User: An arginine on a strand of Corynebacterium glutaredoxin sits beside a run of hydrophobic residues, at the site this nanobody is modelled to cover.

The glutaredoxin target is MKTVELMVRATCGSCERVAGQIAPVVKRHDARLVLVDVDGDEDLAAEYGDRVPVVVIDGDEFACWEVDNDDLEAELSN

The starting binder is QLQLVESGGGLVQAGGSLRLSCTASGRIDLVGWFRQGPGKEREFVASIFWNIDYTYYADSVKGRFTISRDNAKNTLYLQMNSLKSEDTAVYYCAKQRIYGSPGEENSESSVDVWGKGTRVTVSS

Modelled complex:
């Protein structure tokens, strides 16, 4: 089971929209969706804070700002 | 100050069904149910990301329990079917932090606000 982490920030206006966009794809593939607040960790804030939302799949960055659901579908299928 | 009020607990026979309700006094983003059986630690049951309708279930209840929400009533539901004696517990509505590490959403350490609890007793 893959884990899809969405790096977000409380001040991020598009982060909830992107979460809602990808949630059906993540659920269809039995993957786990996790939202991660980058401001809870200095290293995460440094790496992702200026680029939220960022999709990370099993530790590897997949996309930032916008997500193509067809690409996500393909990635979660292997 | 967010408040969560549970209702719907009671005595039910094994194999039966029961629906729990939790009414929130304010905005909720990630909310769910935990339970504590006799002599056990409190454990995760189910939760929902409110705005995106994305749900999580503990393996022990998957297929038998359904979490849902009514946005107009600001109310969370837990439909419990095919009840077993091991489902006997106090069920707590809980508002969780929306942000966390993988797996944290299933931990009581993620909970910001607890309800008072409602007792469910499953008799054989």
């Amino acid at each position: 089971m893959k884990t899809v982490e969405l790096m977000v920030r409380a001040t991020c206006g598009s982060c909830e929209r992107v979460a809602g966009q990808i949630a059906p794809v993540v659920k269809r593939h039995d993957a786990r969706l996790v939202l991660v607040d980058v401001d809870g960790d200095e290293d995460l804030a440094a790496e992702y804070g200026d680029r939220v939302p960022v999709v990370v799949i099993d530790g590897d960055e997949f996309a930032c700002w916008e997500v193509d659901n067809d690409d996500l579908e393909a990635e979660l299928s292997n | 100050q967010l408040q969560l009020v549970e209702s719907g607990g009671g005595l039910v026979q094994a194999g039966g069904s029961l629906r729990l309700s939790c009414t929130a006094s304010g905005r909720i983003d990630l909310v769910g149910w935990f339970r504590q059986g006799p002599g056990k630690e409190r454990e995760f049951v189910a939760s929902i990301f409110w705005n995106i309708d994305y749900t999580y279930y503990a393996d022990s209840v998957k297929g038998r329990f359904t979490i849902s929400r009514d946005n107009a009533k600001n109310t969370l539901y837990l439909q419990m079917n095919s009840l077993k004696s091991e489902d006997t517990a106090v069920y707590y509505c809980a508002k969780q932090r929306i942000y966390g590490s993988p797996g944290e959403e299933n931990s009581e350490s993620s909970v910001d606000v607890w309800g008072k609890g409602t007792r469910v007793t499953v008799s054989s």

Numbering is sequential along each chain, with no antibody scheme. How do they meet?

Advisor: All structures and outcomes here are computed, and none rests on an experiment. That arginine, target R32, forms a salt bridge with binder E105. The binder's F49, I98 and Y99 surround target L35, while its N51, I52 and Y54 lie along the neighbouring helix.

User: Binder Y54 touches target A23, V26, K27 and L33, and both it and Y56 hydrogen-bond to the target backbone. Does Y54W+Y56I make a better or a worse binder?

Advisor: A worse binder, by prediction, with no reliable pose. The new shapes may fit poorly or forfeit hydrogen bonds, but neither substitution can be singled out.

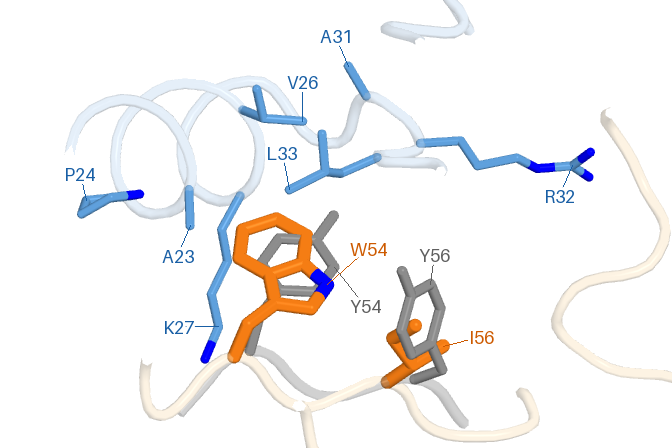
Y54W+Y56I is shown near target A23, V26, K27 and L33, with old side chains gray, new ones orange and target residues blue. In every panel, a dashed line is a polar contact in that particular model; the discussion ignores those that don't recur across predictions.

User: Binder G103 grazes target R32, the partner of binder E105. Does G103D+E105W reduce affinity?

Advisor: Yes, predicted affinity seems to decrease, and the placement is uncertain. Tryptophan cannot form the salt bridge, and the nearby aspartate apparently does not compensate.

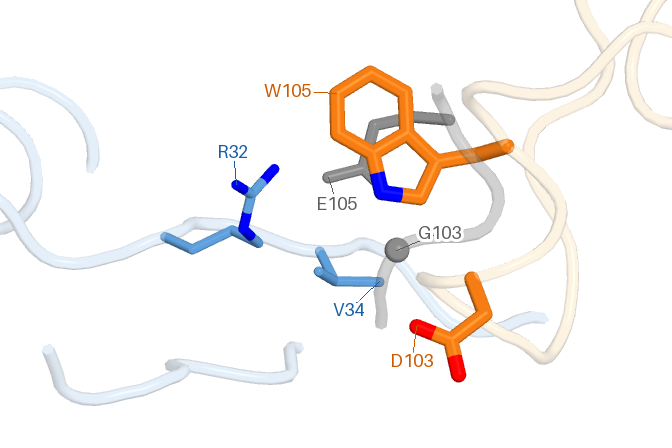
G103D+E105W is laid onto the earlier pose beside target R32 and V34.

User: Binder Y56 hydrogen-bonds to the backbone of target L33. Would Y56F alone help or hurt?

Advisor: Hurt, in the prediction. No dependable pose emerges. Only a hydroxyl is removed, which suggests that group matters in the starting design.

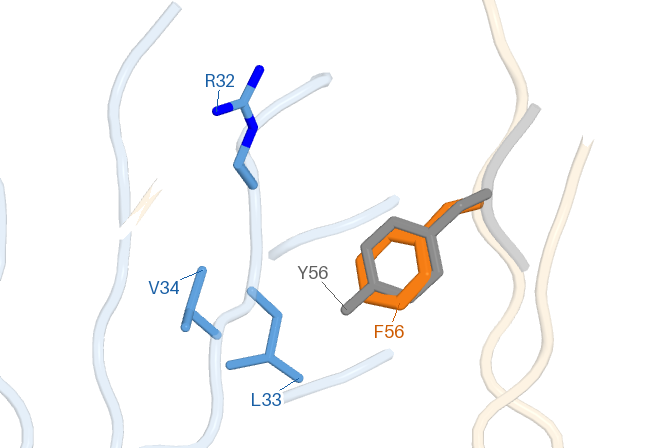
Y56F is shown with target R32, L33 and V34.

User: Binder S101 brushes target V34, and binder N106 brushes target R32. Does S101K+N106D retain, exceed or fall short of the starting design's binding?

Advisor: It is predicted to exceed it by far, and becomes the running best. Binder D106 forms a salt bridge with target R32, while K101 has no lasting contact. Binder D53 also pairs with target K27, and binder Y54 and Y56 reach target R32 and M1 respectively. The binder loses its Y54 contact with target A23 and its N51 and Y56 hydrogen bonds. The added charge pairing plausibly drives the gain, though this step does not isolate it.

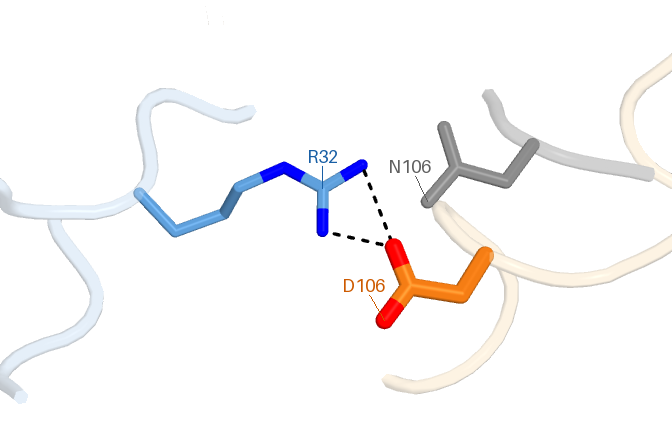
N106D is shown with target R32.

User: Binder G100 shares a backbone hydrogen bond with target L35. Evaluate the effect of G100A on affinity.

Advisor: Predicted affinity decreases. That bond survives, but binder D53 loses target K27 and binder Y54 leaves target R32. A methyl so near the strand may shift the binder in this pose.

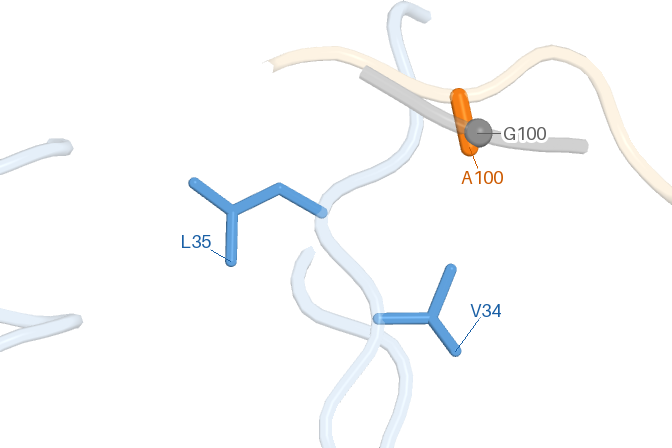
G100A is shown with target V34 and L35.

User: Neither I28 nor G103 of the binder touches the target consistently. Estimate whether I28L+G103S improves, impairs or maintains binding.

Advisor: It likely impairs it, as modelled. Neither new residue makes steady contact. The binder's N51 gains packing against target E16 and its T55 bonds to target K27, but its D53 salt bridge and some helix packing disappear. The effect is presumably indirect.

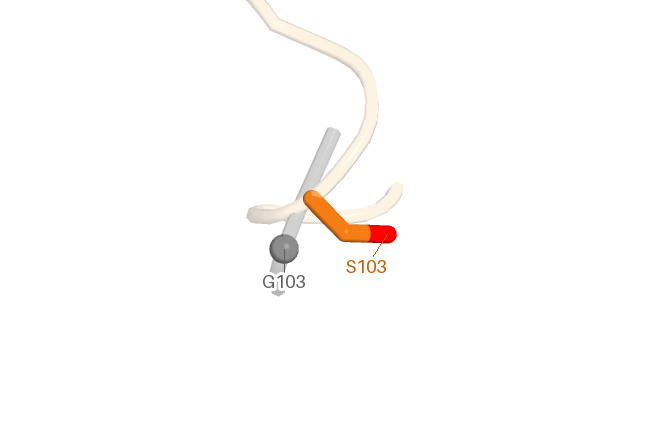
G103S is shown with no target residue close enough to draw.

User: Binder G100 bonds to the backbone of target L35, and binder E105 now rests against target R32 with a backbone hydrogen bond. Is G100F+E105D a better or a worse binder?

Advisor: A far worse one, by prediction, without a trustworthy pose. A bulky ring could crowd the strand, and the shorter acid could lose reach.

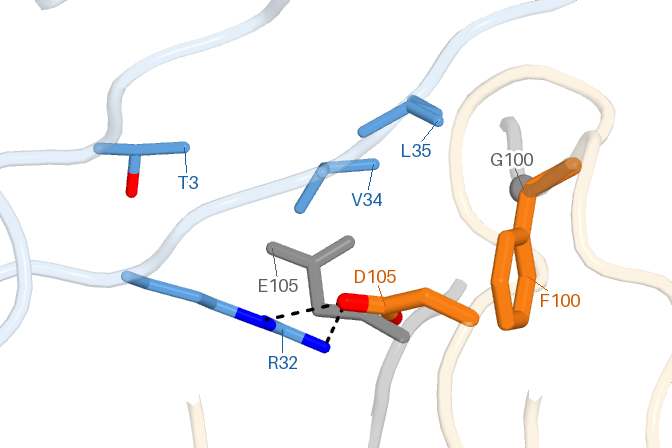
G100F+E105D is shown with target T3, R32, V34 and L35.

User: Binder F49 lies against target L35, and binder D106 pairs with target R32. Does F49D+D106S reduce affinity?

Advisor: Yes, computed affinity seems to fall sharply, and no convincing pose remains. Putting a charge beside leucine and removing a salt bridge could both be costly.

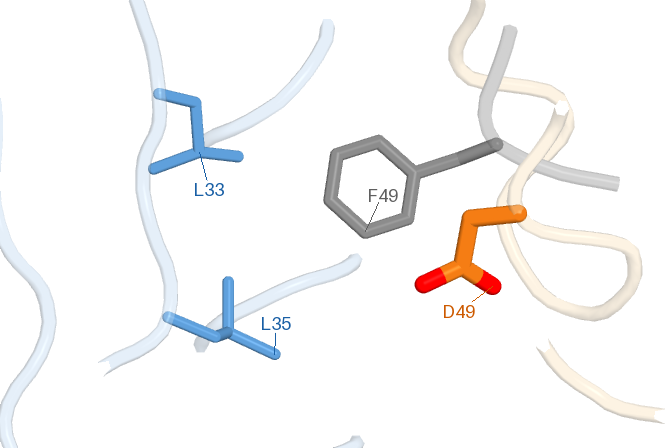
F49D is shown with target L33 and L35.

User: Binder F49 touches target L35, and binder Y99 covers target V8, L35 and D37. Would F49Y+Y99N help or hurt?

Advisor: It is predicted to help, and both substitutions join the running best. Binder Y49 keeps the packing and adds a hydrogen bond to the backbone of target L35, while binder N99 only skims target V36 and D37. Binder N51 regains its bond to target E16, helix packing rearranges, and the binder's D53 salt bridge goes. Tyrosine may suit a spot offering both a hydrophobic side chain and an accessible backbone, though either substitution could be responsible.

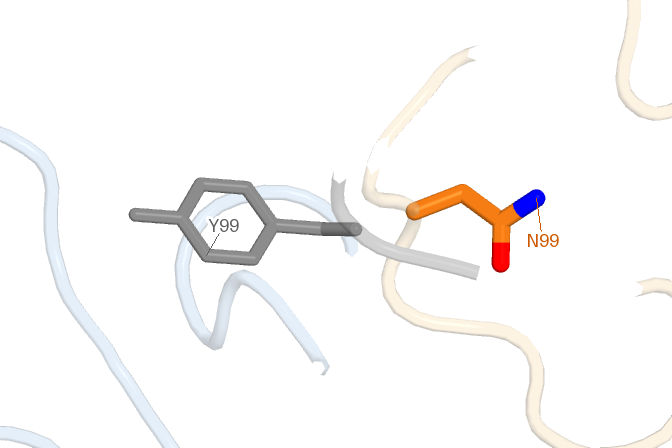
Y99N is shown with the old binder laid onto the new pose and no target residue close enough to draw.

User: Binder N51 touches and hydrogen-bonds to target E16. Does N51S retain, exceed or fall short of the running best's binding?

Advisor: It falls far short in the prediction. Serine keeps both interactions, and binder Y56 regains its bond to the backbone of target L33, so the contacts do not explain the drop.

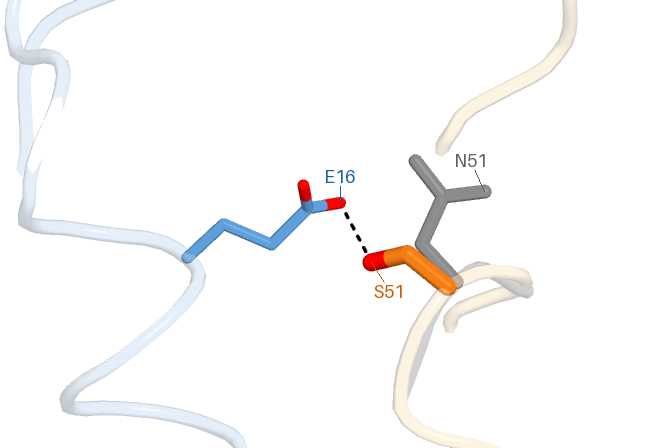
N51S is shown with target E16.

User: Binder E105 now leans on target V34. Evaluate the effect of E105V.

Advisor: Predicted affinity decreases greatly. Valine loses that packing and only grazes target R32, although binder Y56 again bonds to target L33. Glutamate's length and its charge near the arginine may both count.

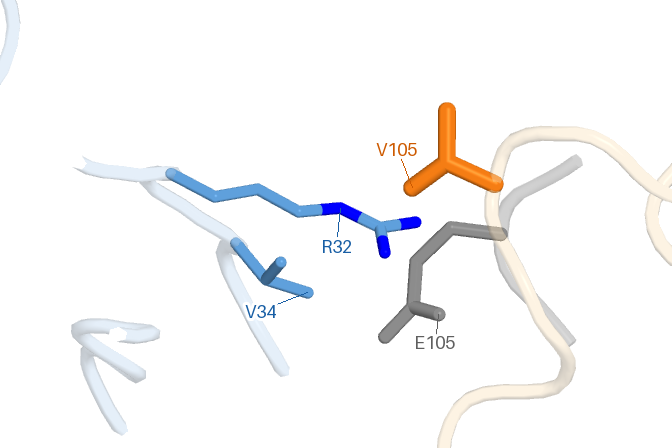
E105V is shown with target R32 and V34.

User: Binder G100 now only brushes target V36, D37, D41 and L44. Estimate whether G100A improves, impairs or maintains binding here.

Advisor: It likely improves it, as modelled, and enters the running best. Alanine has no steady target contact, so it may act by stiffening the loop. The same substitution was unfavourable when this position bonded to target L35, and the changed pose may now leave room for a methyl.

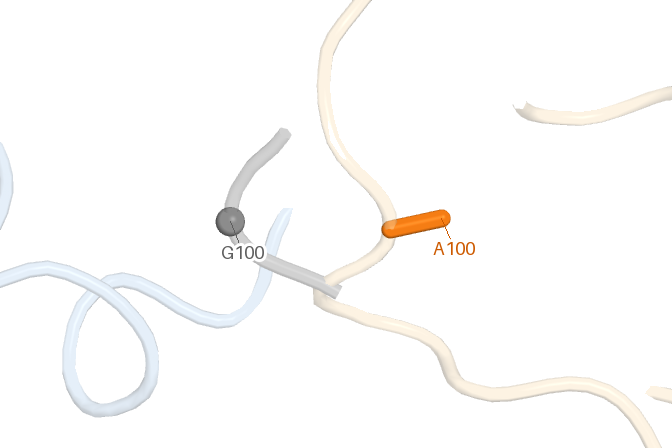
G100A is shown with the old binder laid onto the new pose and no target residue within drawing range.

User: Binder N51 bonds to target E16, and binder E105 lies across target R32 and V34. Does N51S+E105V make a better or a worse binder?

Advisor: A far worse predicted binder, as with each substitution alone. Serine keeps its bond, but valine retains only target V34. Binder T55 loses a backbone hydrogen bond to target K27, while binder Y56 gains one to target L33. Losing the acid beside the arginine probably contributes.

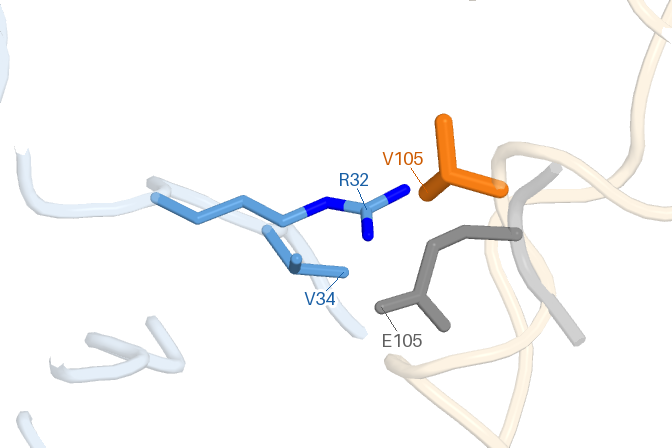
E105V is shown beside target R32 and V34.

User: Binder Y56 touches target M1 and R32, and binder I98 spans target L35, V36 and D37. Does Y56I+I98L reduce affinity?

Advisor: Yes, modelled affinity seems to decrease. Binder I56 scarcely reaches target L33. Binder L98 keeps target L35 and adds a backbone bond with target D37, and binder E105 forms a salt bridge with target R32. Lost packing may outweigh these gains.

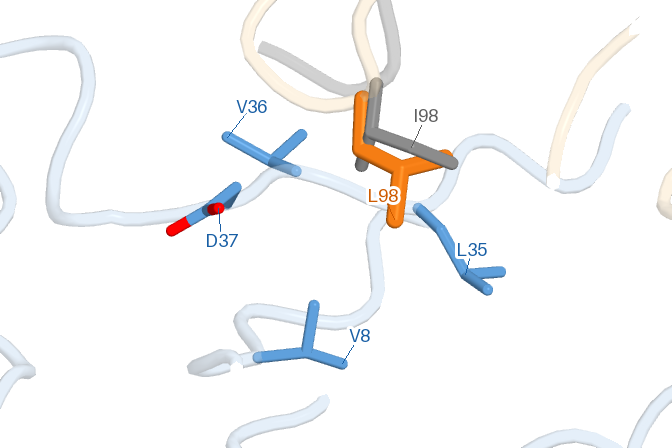
I98L is shown with target V8, L35, V36 and D37.

User: With binder E105 resting on target R32 and V34, would E105W help or hurt?

Advisor: It is predicted to hurt badly. Tryptophan touches both residues too, which suggests that packing alone cannot replace a flexible, negatively charged side chain.

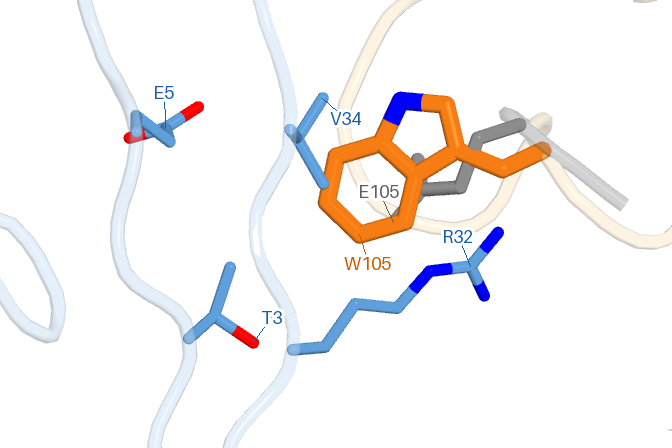
E105W is shown with target T3, E5, R32 and V34.

User: Binder E105 has those same contacts, and S109 has no stable ones. Does E105V+S109E retain, exceed or fall short of the running best's binding?

Advisor: Its computed binding falls far short. Valine just grazes target R32, and binder E109 finds no steady partner. Binder T55 again loses its bond as Y56 gains one. An acid further along the loop apparently cannot stand in for E105.

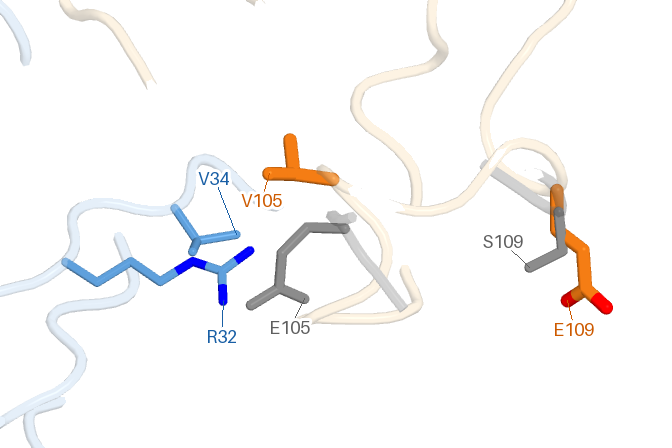
E105V+S109E is shown with target R32 and V34.

User: Binder Y54 sits among target A23, K27 and L33 and bonds to the L33 backbone, while binder E105 covers target R32 and V34. Evaluate Y54G+E105T.

Advisor: Predicted affinity decreases steeply, with no reliable pose. Removing both the ring and the acid probably weakens two parts of the interface at once.

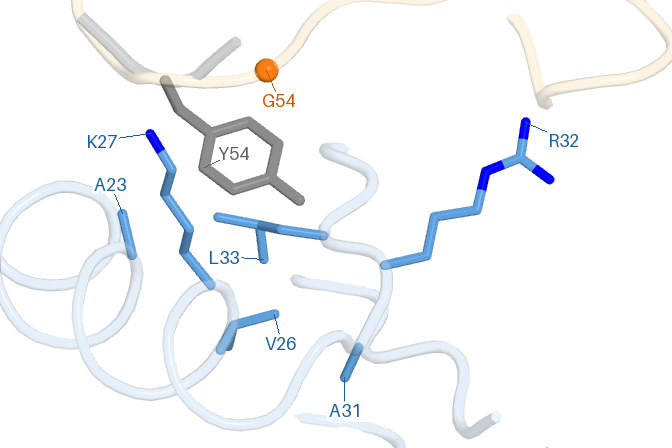
Y54G is shown with target A23, V26, K27 and L33.

User: Starting from those same binder Y54 contacts, estimate whether Y54T alone improves, impairs or maintains binding.

Advisor: It likely impairs it severely, by prediction. Threonine makes only a glancing contact with target A23. It has a hydroxyl but seems too short to bridge helix and strand.

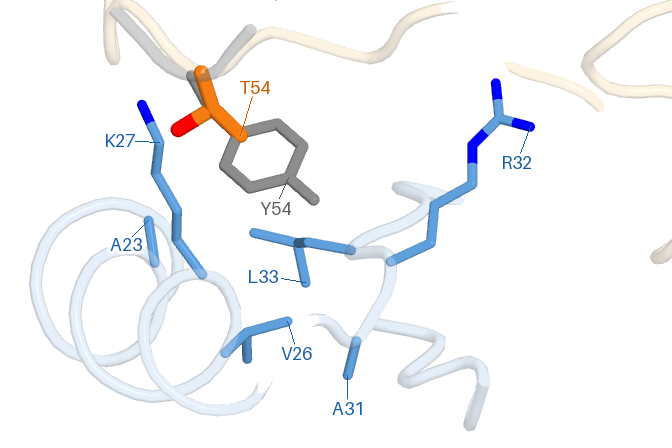
Y54T is shown with target A23, V26, K27 and L33.

User: Which design comes out best overall?

Advisor: The one carrying F49Y+Y99N+G100A+S101K+N106D. It is predicted to be far better than the start, with moderate confidence in its interface.

Its sequence is QLQLVESGGGLVQAGGSLRLSCTASGRIDLVGWFRQGPGKEREFVASIYWNIDYTYYADSVKGRFTISRDNAKNTLYLQMNSLKSEDTAVYYCAKQRINAKPGEEDSESSVDVWGKGTRVTVSS

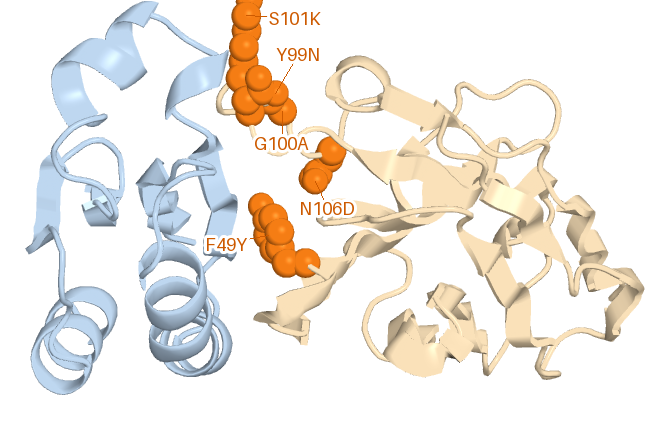
The whole final complex is shown with the target pale blue, the binder pale orange and side chains that differ from the start as orange spheres.

User: What does this target want from a binder?

Advisor: The predictions favour acids around target R32: binder D106 for the salt bridge, and E105 lying across target R32 and V34. They also favour tyrosines that both pack and bond to the strand's backbone, with binder Y49 at target L35 and binder Y54 between the helix and target L33. Around these, the binder's N51 bonds to target E16, its Y56 covers target M1 and R32, and its I98 lies along target L35 to D37.

They disfavour shrinking binder Y54, replacing E105 with valine or tryptophan, and shortening N51 to serine. An acid at binder position 49 also fares poorly, at least when D106 is lost with it. Alanine at binder position 100 is favoured only once that position has left target L35, so a substitution is best judged in the pose it will occupy.